# Nanobody substitutions against a Staphylococcus metalloregulator

Target, a Staphylococcus metalloregulator (possibly one domain): MLTEEKEDYLKAILTHDGDRSFVSNKTLSQYLNIKPPSVSEMVSRLEKSGYVTTKPYKGVQLSEQGLTYTLDIIKKAPITRIIFN

Starting nanobody (VHH): QVQLVESGGGLVQAGGSLRLSCTASGRISDNYLMAWFRQAPGKEREFLATVSWNGDFTYYMDSVKGRFTISRDKGKNTVYLQMDSLKPEDTAVYYCTARDIFDGGGTYWGQGTQVTVSS

This is the structural model for those sequences.
């Protein structure tokens, strides 16, 4: 099971067409509000763990493992949250 | 807070079509995933399809792929499920959901709309 931070990266990649094309690190940096060196470091760790693939000057794409993992998060019935004032 | 109201359910013969609508009260941000689930009597809820509010992502379970189409209309604050080639096994209560992909605002469920497909 991945950390929440890693899962947020995978979800961001998926929702920016990252199951079918490459998502630039700039797009991830802007969307996640995380500085580029931190994005590059996390993308590298995700690639080493087999969740994404990278391509120079194109960015990052979900691997088969990464897509399966991320879709599983989305497919599960959401837990209802109680919001307190 | 987001409230979701489904409509468009009813009785239809096998092979027929229905279009479900889900209208949200309140603003839906681009970080939201909208989805449809269904639950037949005595069965667990089943995920069917999702669309991101930004429009860049859709996904369908194999059981409905090619027969059901999810879409959204930002101007009407509405998500649709177009259901074609309906089968008796599609009989269920259909639920719309809205979920922030970053777990910032929680998950909202509609009350459901009944779809009954007769043979």
């Amino acid at each position: 099971m991945l950390t929440e931070e890693k899962e947020d990266y995978l979800k961001a990649i998926l929702t920016h067409d990252g199951d079918r094309s490459f998502v630039s690190n700039k797009t991830l940096s802007q969307y996640l509000n995380i500085k580029p060196p931190s994005v590059s470091e996390m993308v590298s760790r995700l690639e080493k763990s087999g969740y994404v693939t990278t391509k120079p000057y194109k960015g990052v794409q979900l691997s088969e493992q990464g897509l399966t993992y991320t879709l599983d998060i989305i497919k599960k019935a959401p837990i209802t949250r109680i919001i307190f004032n | 807070q987001v409230q979701l109201v489904e409509s468009g359910g009813g009785l239809v013969q096998a092979g027929g079509s229905l279009r479900l609508s889900c209208t949200a009260s309140g603003r839906i941000s681009d970080n939201y995933l909208m989805a449809w689930f269904r639950q037949a009597p005595g069965k667990e809820r089943e995920f069917l399809a999702t669309v991101s509010w930004n429009g860049d992502f859709t996904y369908y379970m194999d059981s409905v792929k090619g027969r059901f189409t999810i879409s959204r209309d930002k101007g009407k604050n509405t998500v649709y499920l177009q259901m074609d080639s309906l089968k008796p096994e599609d009989t269920a209560v259909y639920y719309c959901t809205a979920r922030d992909i970053f777990d910032g605002g929680g998950t909202y469920w509609g009350q459901g709309t009944q779809v009954t497909v007769s043979s």

The site combines helical target residues, including Asp8, Lys11, Leu14, Thr15, Tyr31, Leu32 and the stretch from Leu71 to Lys75, with a loop containing Ala77 and Pro78. The nanobody meets it with its CDR loops and part of its framework. Numbering is sequential along each chain and follows no antibody scheme.

All structures and effects on binding here are computed by structure prediction, and none is measured. Each trial modifies the best design so far and is compared with it.

## Trial 1: F102W

Binder Phe102 in CDR3, which lies against target Asp8, Tyr31 and Leu32, becomes tryptophan. Computed binding goes down sharply. The variant has no reliable pose, possibly because the larger indole ring does not fit among these residues.

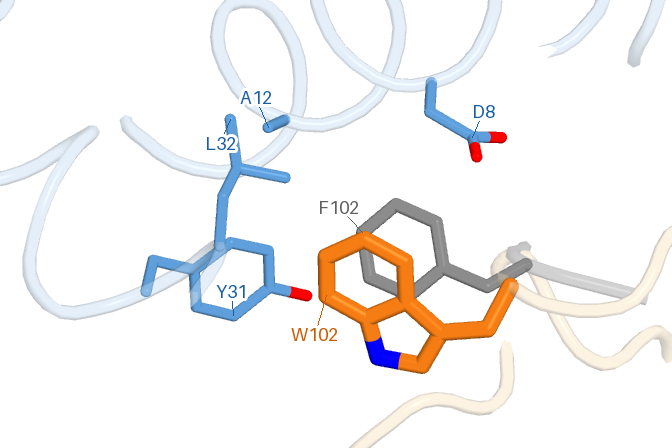
F102W beside target Asp8, Tyr31 and Leu32, with the old side chain gray, the new one orange and target residues blue. Here and below, any dashes link polar atoms that lie close in one sampled model; some don't hold up in repeat predictions, and the text doesn't count them.

## Trial 2: F57I/R99V

Both new residues are branched and nonpolar. Binder Phe57 in CDR2 touches target Leu14, Thr15, Leu71 and Ile74, while CDR3 Arg99 hydrogen-bonds to the target's Ile73 backbone and rests on Pro78. Computed binding goes far down, and the complex cannot be modelled with confidence. Losing either the ring or the hydrogen bond could be responsible.

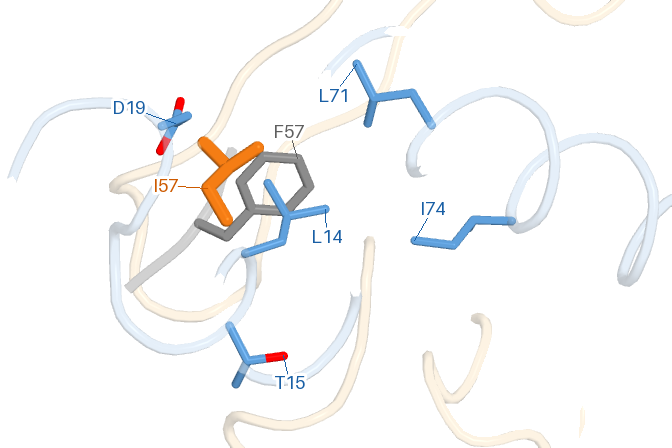
F57I near target Leu14, Thr15, Leu71 and Ile74.

## Trial 3: T107S

This substitution removes a methyl group from binder Thr107, a CDR3 residue against target Pro78. Computed binding goes up, and T107S is carried forward. Serine keeps the proline contact. Binder Phe37 gains target Lys76, while binder Ile101 stops packing against target Lys11. The smaller side chain may let the target loop settle more comfortably.

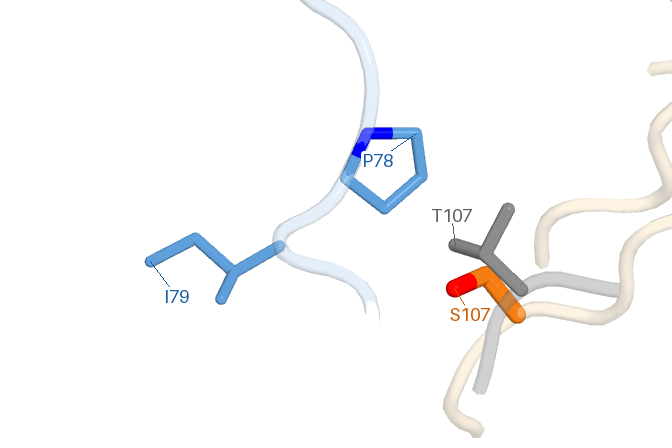
T107S with target Pro78 and Ile79.

## Trial 4: F102L/D103S

Neighboring CDR3 residues change together. Binder Phe102 touches target Asp8, Tyr31 and Leu32, and binder Asp103 forms a salt bridge with target Lys11. The pair makes computed binding go up, so both substitutions stay.

Leu102 retains only the Asp8 contact. Ser103 gives up the salt bridge but touches target Glu4 and hydrogen-bonds to Asp8 through both backbone and side chain. Elsewhere, binder Ile101 regains target Lys11, binder Arg99 bonds to the target's Ile74 backbone, and binder Trp109 reaches target Thr80. A neutral hydroxyl plausibly suits this acidic patch better than a carboxylate, though neither substitution is tested alone.

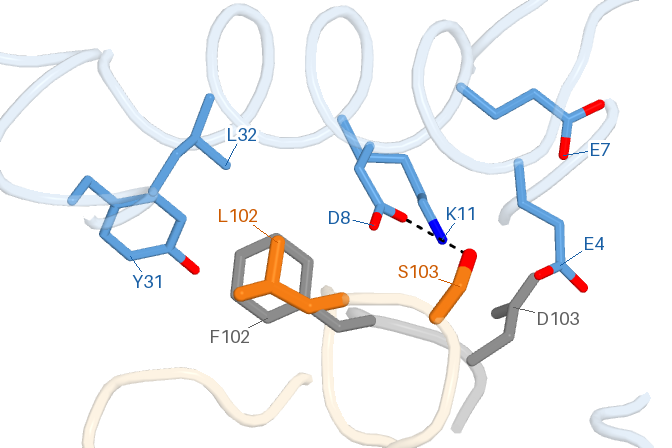
F102L/D103S among target Glu4, Asp8, Lys11, Tyr31 and Leu32.

## Trial 5: F57W

Tryptophan replaces binder Phe57, which now sits against target Leu14, Thr15 and Ile74. Computed binding goes down steeply. No dependable pose emerges, suggesting that this largely nonpolar patch needs a particular shape and that being aromatic is not enough.

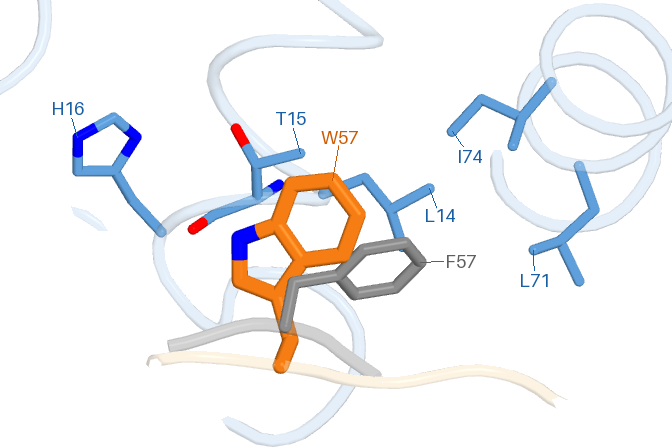
F57W overlaid on the earlier pose, with target Leu14, Thr15 and Ile74.

## Trial 6: L33F

Binder Leu33 in CDR1, in contact with target Ile74, becomes phenylalanine. Computed binding goes down. The ring keeps Ile74 and adds target Thr15, and binder Ser107 gains packing against target Pro78. These added contacts do not explain the decline, although the ring may be a tight fit.

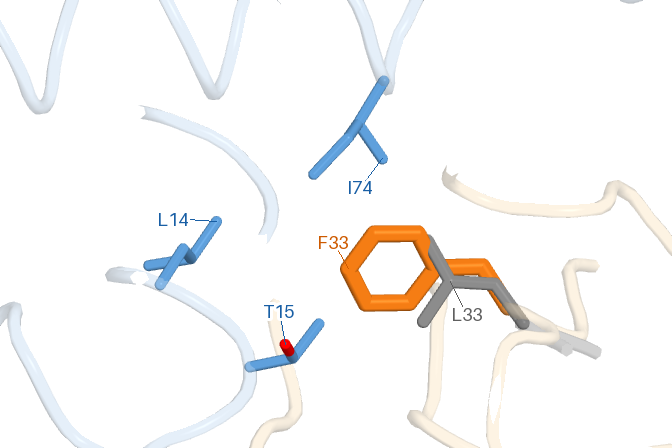
L33F beside target Leu14, Thr15 and Ile74.

## Trial 7: F57Y/S103N

Binder Phe57, against target Leu14, Thr15 and Ile74, gains a hydroxyl. Binder Ser103, which touches target Glu4 and bonds to Asp8, becomes an amide. Together they send computed binding far down, leaving no trustworthy pose. The hydroxyl may be hard to bury, or asparagine may miss serine's bonding geometry.

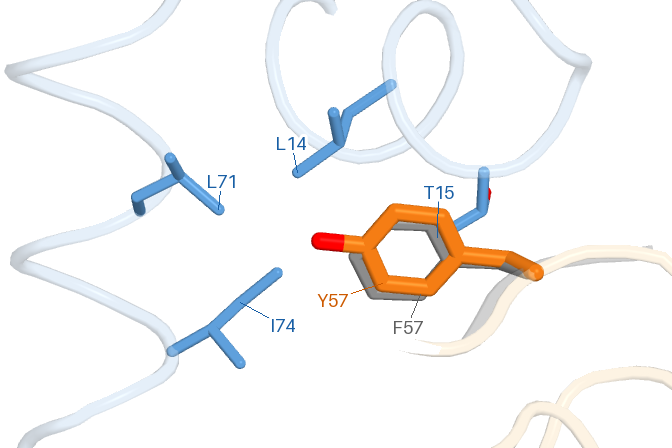
F57Y overlaid on the earlier pose, with target Leu14, Thr15 and Ile74.

## Trial 8: F57P/S103G

Proline replaces the binder ring that covers target Leu14, Thr15 and Ile74, and glycine removes the binder hydroxyl that bonds to target Asp8. Computed binding goes down heavily. The nanobody's placement becomes uncertain. Each substitution removes a contacting group and alters backbone flexibility, so either could be the cause.

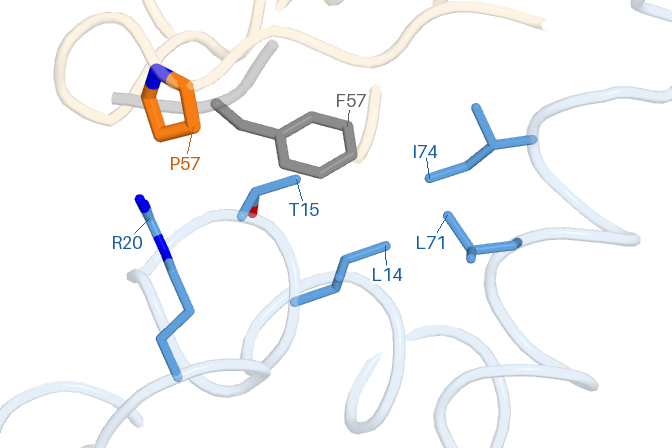
F57P overlaid on the earlier pose, near target Leu14, Thr15 and Ile74.

## Trial 9: F57I/L102Y

Binder Phe57, on target Leu14, Thr15 and Ile74, becomes isoleucine, while binder Leu102, on target Asp8, becomes tyrosine. Again computed binding goes far down, with no credible pose. F57I is shared with trial 2, which casts suspicion on it, but tyrosine could also crowd position 102.

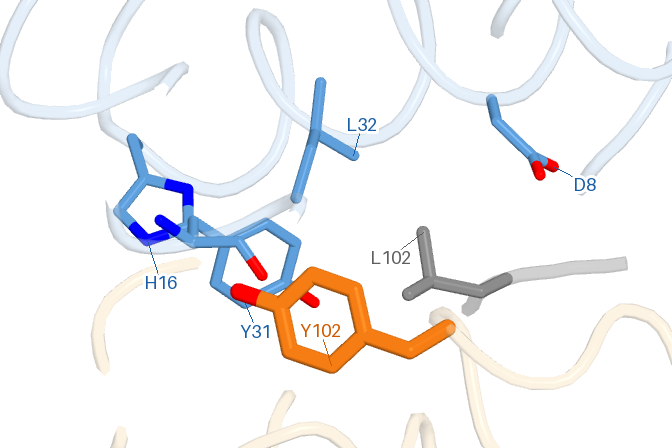
L102Y overlaid on the earlier pose, with target Asp8, Tyr31 and Leu32.

## Trial 10: S107K

In the best design so far, binder Ser107 hydrogen-bonds to the backbone of target Ile79. With lysine in its place, computed binding goes down sharply. The prediction finds no convincing pose. A long, charged side chain probably cannot nestle against this loop as serine and threonine do.

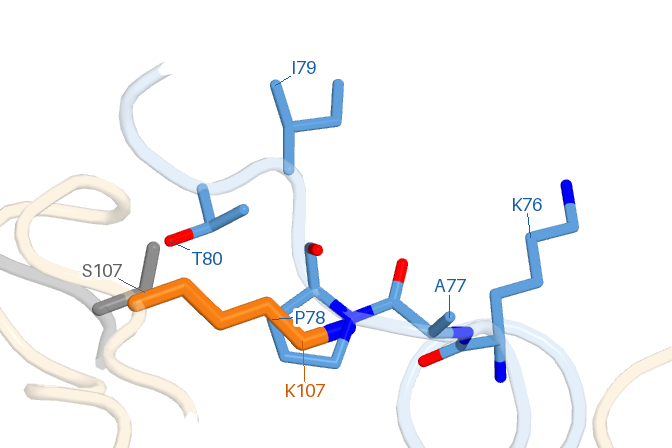
S107K overlaid on the earlier pose, along the target loop from Lys76 to Thr80.

## Trial 11: I101F/S103D

Binder Ile101 in CDR3, which touches target Lys11 and Thr15 and bonds to Lys11 through its backbone, becomes phenylalanine. Binder Ser103, beside target Glu4 and Asp8, reverts to aspartate. Computed binding goes down by a wide margin.

Phe101 keeps the old contacts and adds target Thr70, Ile73 and Ile74, but Asp103 finds no lasting partner. Binder Phe47 and Thr50 gain target Ile74 and binder Leu102 gains target Lys11, while binder Phe37 loses target Lys76 and Pro78 and binder Phe57 loses target Thr15. The ring may disturb the surrounding fit, or the acidic patch may repel aspartate.

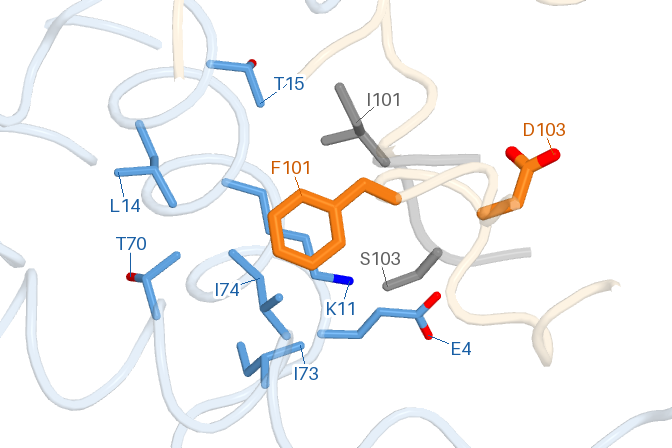
I101F/S103D with target Glu4, Lys11, Thr15, Thr70, Ile73 and Ile74.

## Trial 12: L102Q

Glutamine replaces binder Leu102, which rests on target Asp8. Computed binding goes a long way down, and the pose is unresolved. Since the residues are similar in size, this position seems to prefer a nonpolar side chain despite the neighboring acid.

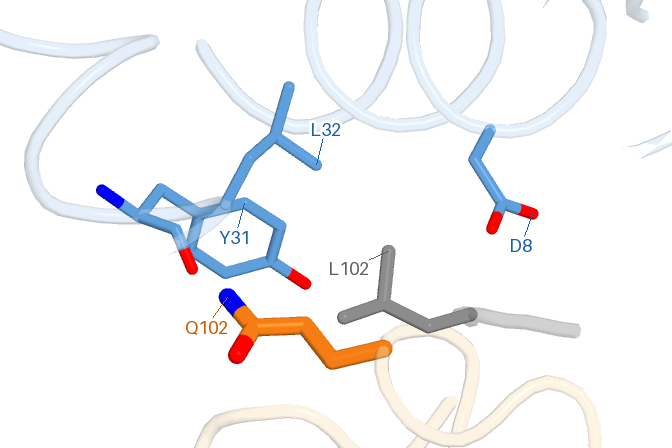
L102Q overlaid on the earlier pose, beside target Asp8, Tyr31 and Leu32.

## Trial 13: Y59W

Binder Tyr59 in CDR2 lies along target Leu71 and Lys75 and is exchanged for tryptophan. The substitution drives computed binding far down. No reliable complex results, perhaps because the wider ring cannot lie against the leucine and the lysine's hydrocarbon stem in the same way.

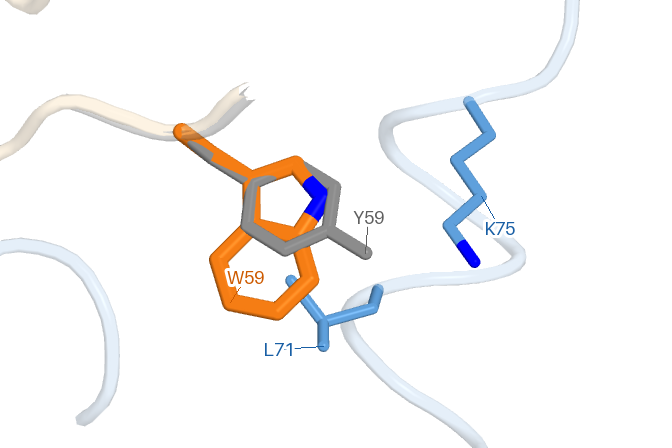
Y59W overlaid on the earlier pose, with target Leu71 and Lys75.

## Trial 14: L33D

Aspartate takes the place of binder Leu33, next to target Ile74. Computed binding goes down drastically, and no pose is well supported. Burying a charge against isoleucine is likely costly, which would explain why this variant fares worse than the nonpolar L33F.

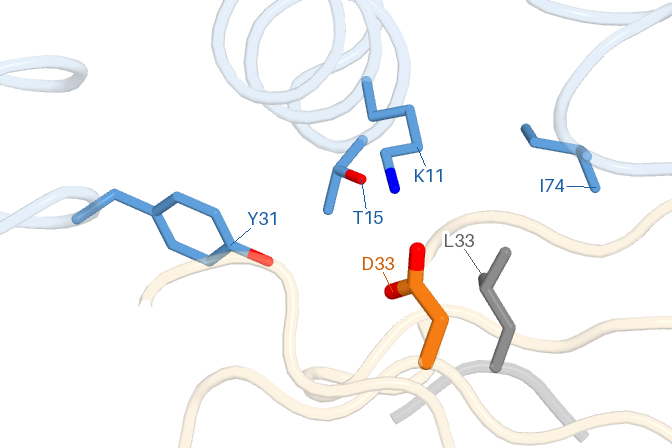
L33D near target Lys11, Thr15, Tyr31 and Ile74.

## Trial 15: S103T

A methyl group is added to binder Ser103, which touches target Glu4 and bonds to Asp8. Computed binding goes down steeply. The nanobody shifts, and Thr103 makes no consistent contact. Binder Phe57 loses target Ile74, binder Thr97 loses target Pro78, and binder Arg99 loses its bond to target Ile73. Branching next to the backbone may disfavor the loop shape that reaches Asp8.

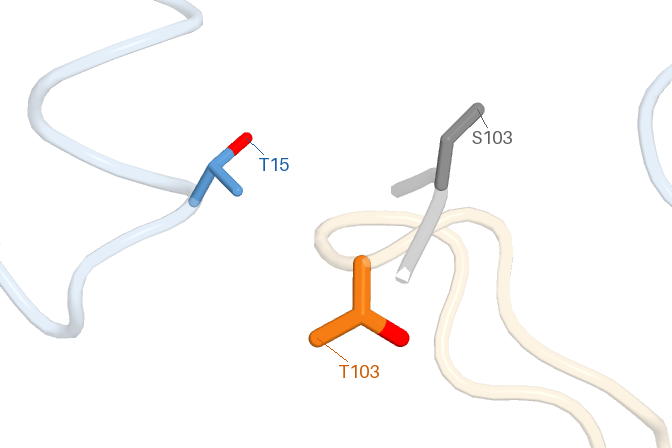
S103T with target Thr15, the old binder overlaid on the new pose.

## Trial 16: R99D/S103R

Binder Arg99, which bonds to the backbone of target Ile73, Ile74 and Lys76 and rests on Pro78, becomes aspartate. Binder Ser103, at target Glu4 and Asp8, becomes arginine. Computed binding stays about level, and the pair is not adopted.

In a shifted pose, Asp99 only grazes target Ala77 and Pro78. Arg103 touches Glu4 and Asp8, keeps the backbone bond to Asp8 and forms a salt bridge with it. Binder Phe37 and Trp109 slide along the target loop to Ile79 and Ile82, respectively. The salt bridge may offset the bonds lost at position 99, but the effects are not separated.

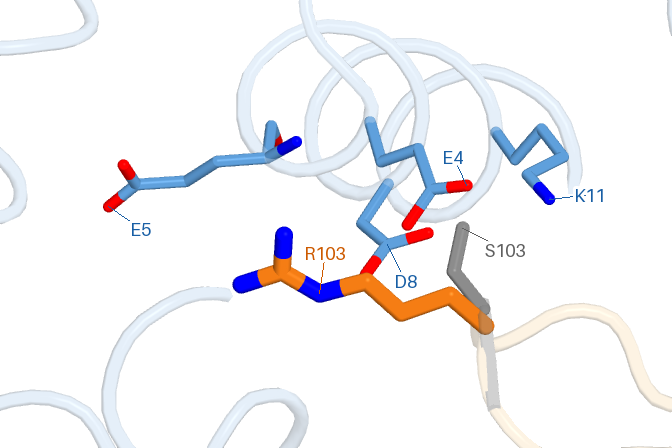
S103R among target Glu4, Glu5, Asp8 and Lys11.

## Trial 17: N31R

Binder Asn31 in CDR1, now simply packed against target Tyr31, becomes arginine. Computed binding goes up, and N31R joins the best design so far. Arginine touches the same tyrosine, while binder Phe57 loses target Ile74. Its flat, charged end may interact well with the aromatic ring, though the contacts alone do not explain the gain.

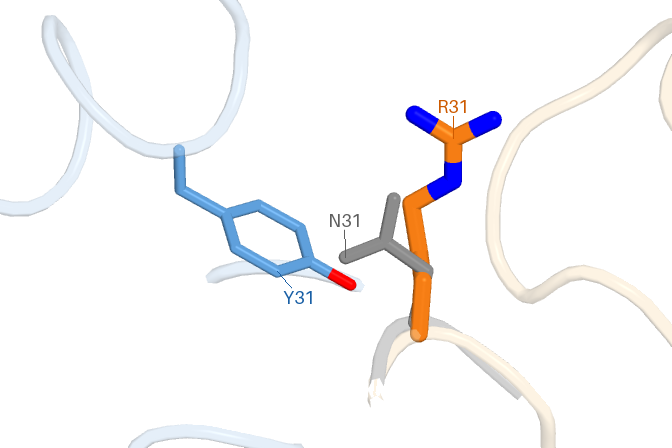
N31R beside target Tyr31.

## Trial 18: G105Y/Y108T

Binder Gly105 and Tyr108, both in CDR3 and only brushing target Arg81, become tyrosine and threonine. Computed binding goes far down. The pose moves, with Tyr105 still grazing Arg81 and Thr108 making no stable contact. Binder Phe37 loses target Pro78, and binder Ser107 and Trp109 lose their bonds to the target loop's backbone. One or both original residues may help shape CDR3.

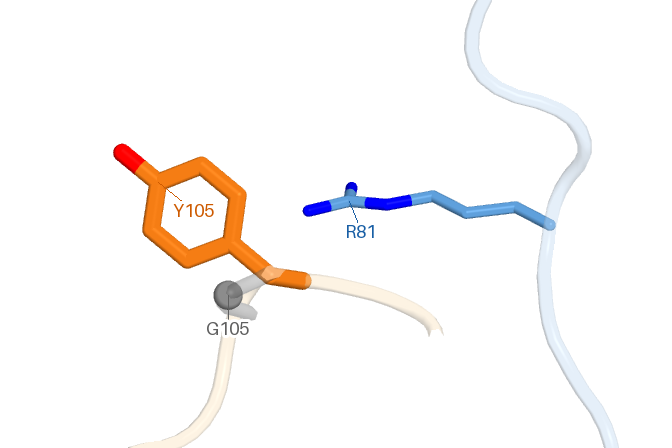
G105Y near target Arg81.

## Trial 19: R99H/S103E

Histidine replaces binder Arg99, which bonds to the backbone of target Ile73 and Lys76 and touches Pro78. Glutamate replaces binder Ser103 at target Glu4 and Asp8. Computed binding goes down sharply.

The nanobody repositions, with His99 bonding to target Lys11 and Glu103 lacking a steady partner. Binder Arg31 leaves target Tyr31, and binder Phe37 trades target Lys76 and Ala77 for Lys75. Binder Gln3 and Arg45 reach target Phe84 and Ile79. Unlike in trial 16, position 103 carries a charge that the acidic patch probably repels.

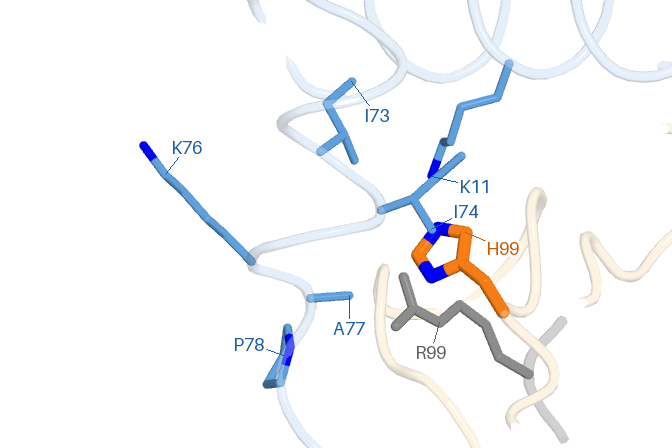
R99H with target Lys11, Ile73, Lys76 and Pro78.

## What the predictions favor

The best design overall comes from trial 17 and carries N31R/F102L/D103S/T107S. Its computed binding is far above the starting design's, and its interface is confidently predicted.

Final nanobody: QVQLVESGGGLVQAGGSLRLSCTASGRISDRYLMAWFRQAPGKEREFLATVSWNGDFTYYMDSVKGRFTISRDKGKNTVYLQMDSLKPEDTAVYYCTARDILSGGGSYWGQGTQVTVSS

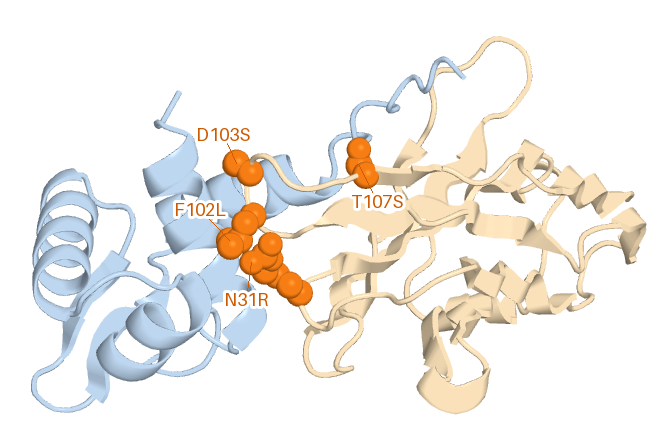
The final complex, with the target pale blue, the binder pale orange and side chains that differ from the start as orange spheres.

On the target's helices, the predictions favor closely fitted, mostly nonpolar binder residues: Leu33 on Ile74, Phe57 on Leu14 and Thr15, Tyr59 on Leu71 and Lys75, Ile101 on Lys11 and Thr15, and Leu102 on Asp8 and Leu32. Against target Tyr31, binder Arg31 is preferred to asparagine.

At target Glu4 and Asp8, binder position 103 is best served by a hydrogen-bond donor that can reach Asp8. Serine does so, as does arginine alongside R99D. The target loop from Lys76 to Thr80 favors a small residue at binder position 107, with binder Arg99, Ser107 and Trp109 bonding to its backbone and binder Phe37 packing against it.

The predictions argue against tryptophan at binder positions 57, 59 and 102, phenylalanine or aspartate at 33, glutamine at 102, threonine at 103 and lysine at 107. Acidic replacements for Ser103 and changes to Gly105 and Tyr108 also look unfavorable, although that evidence comes only from paired substitutions.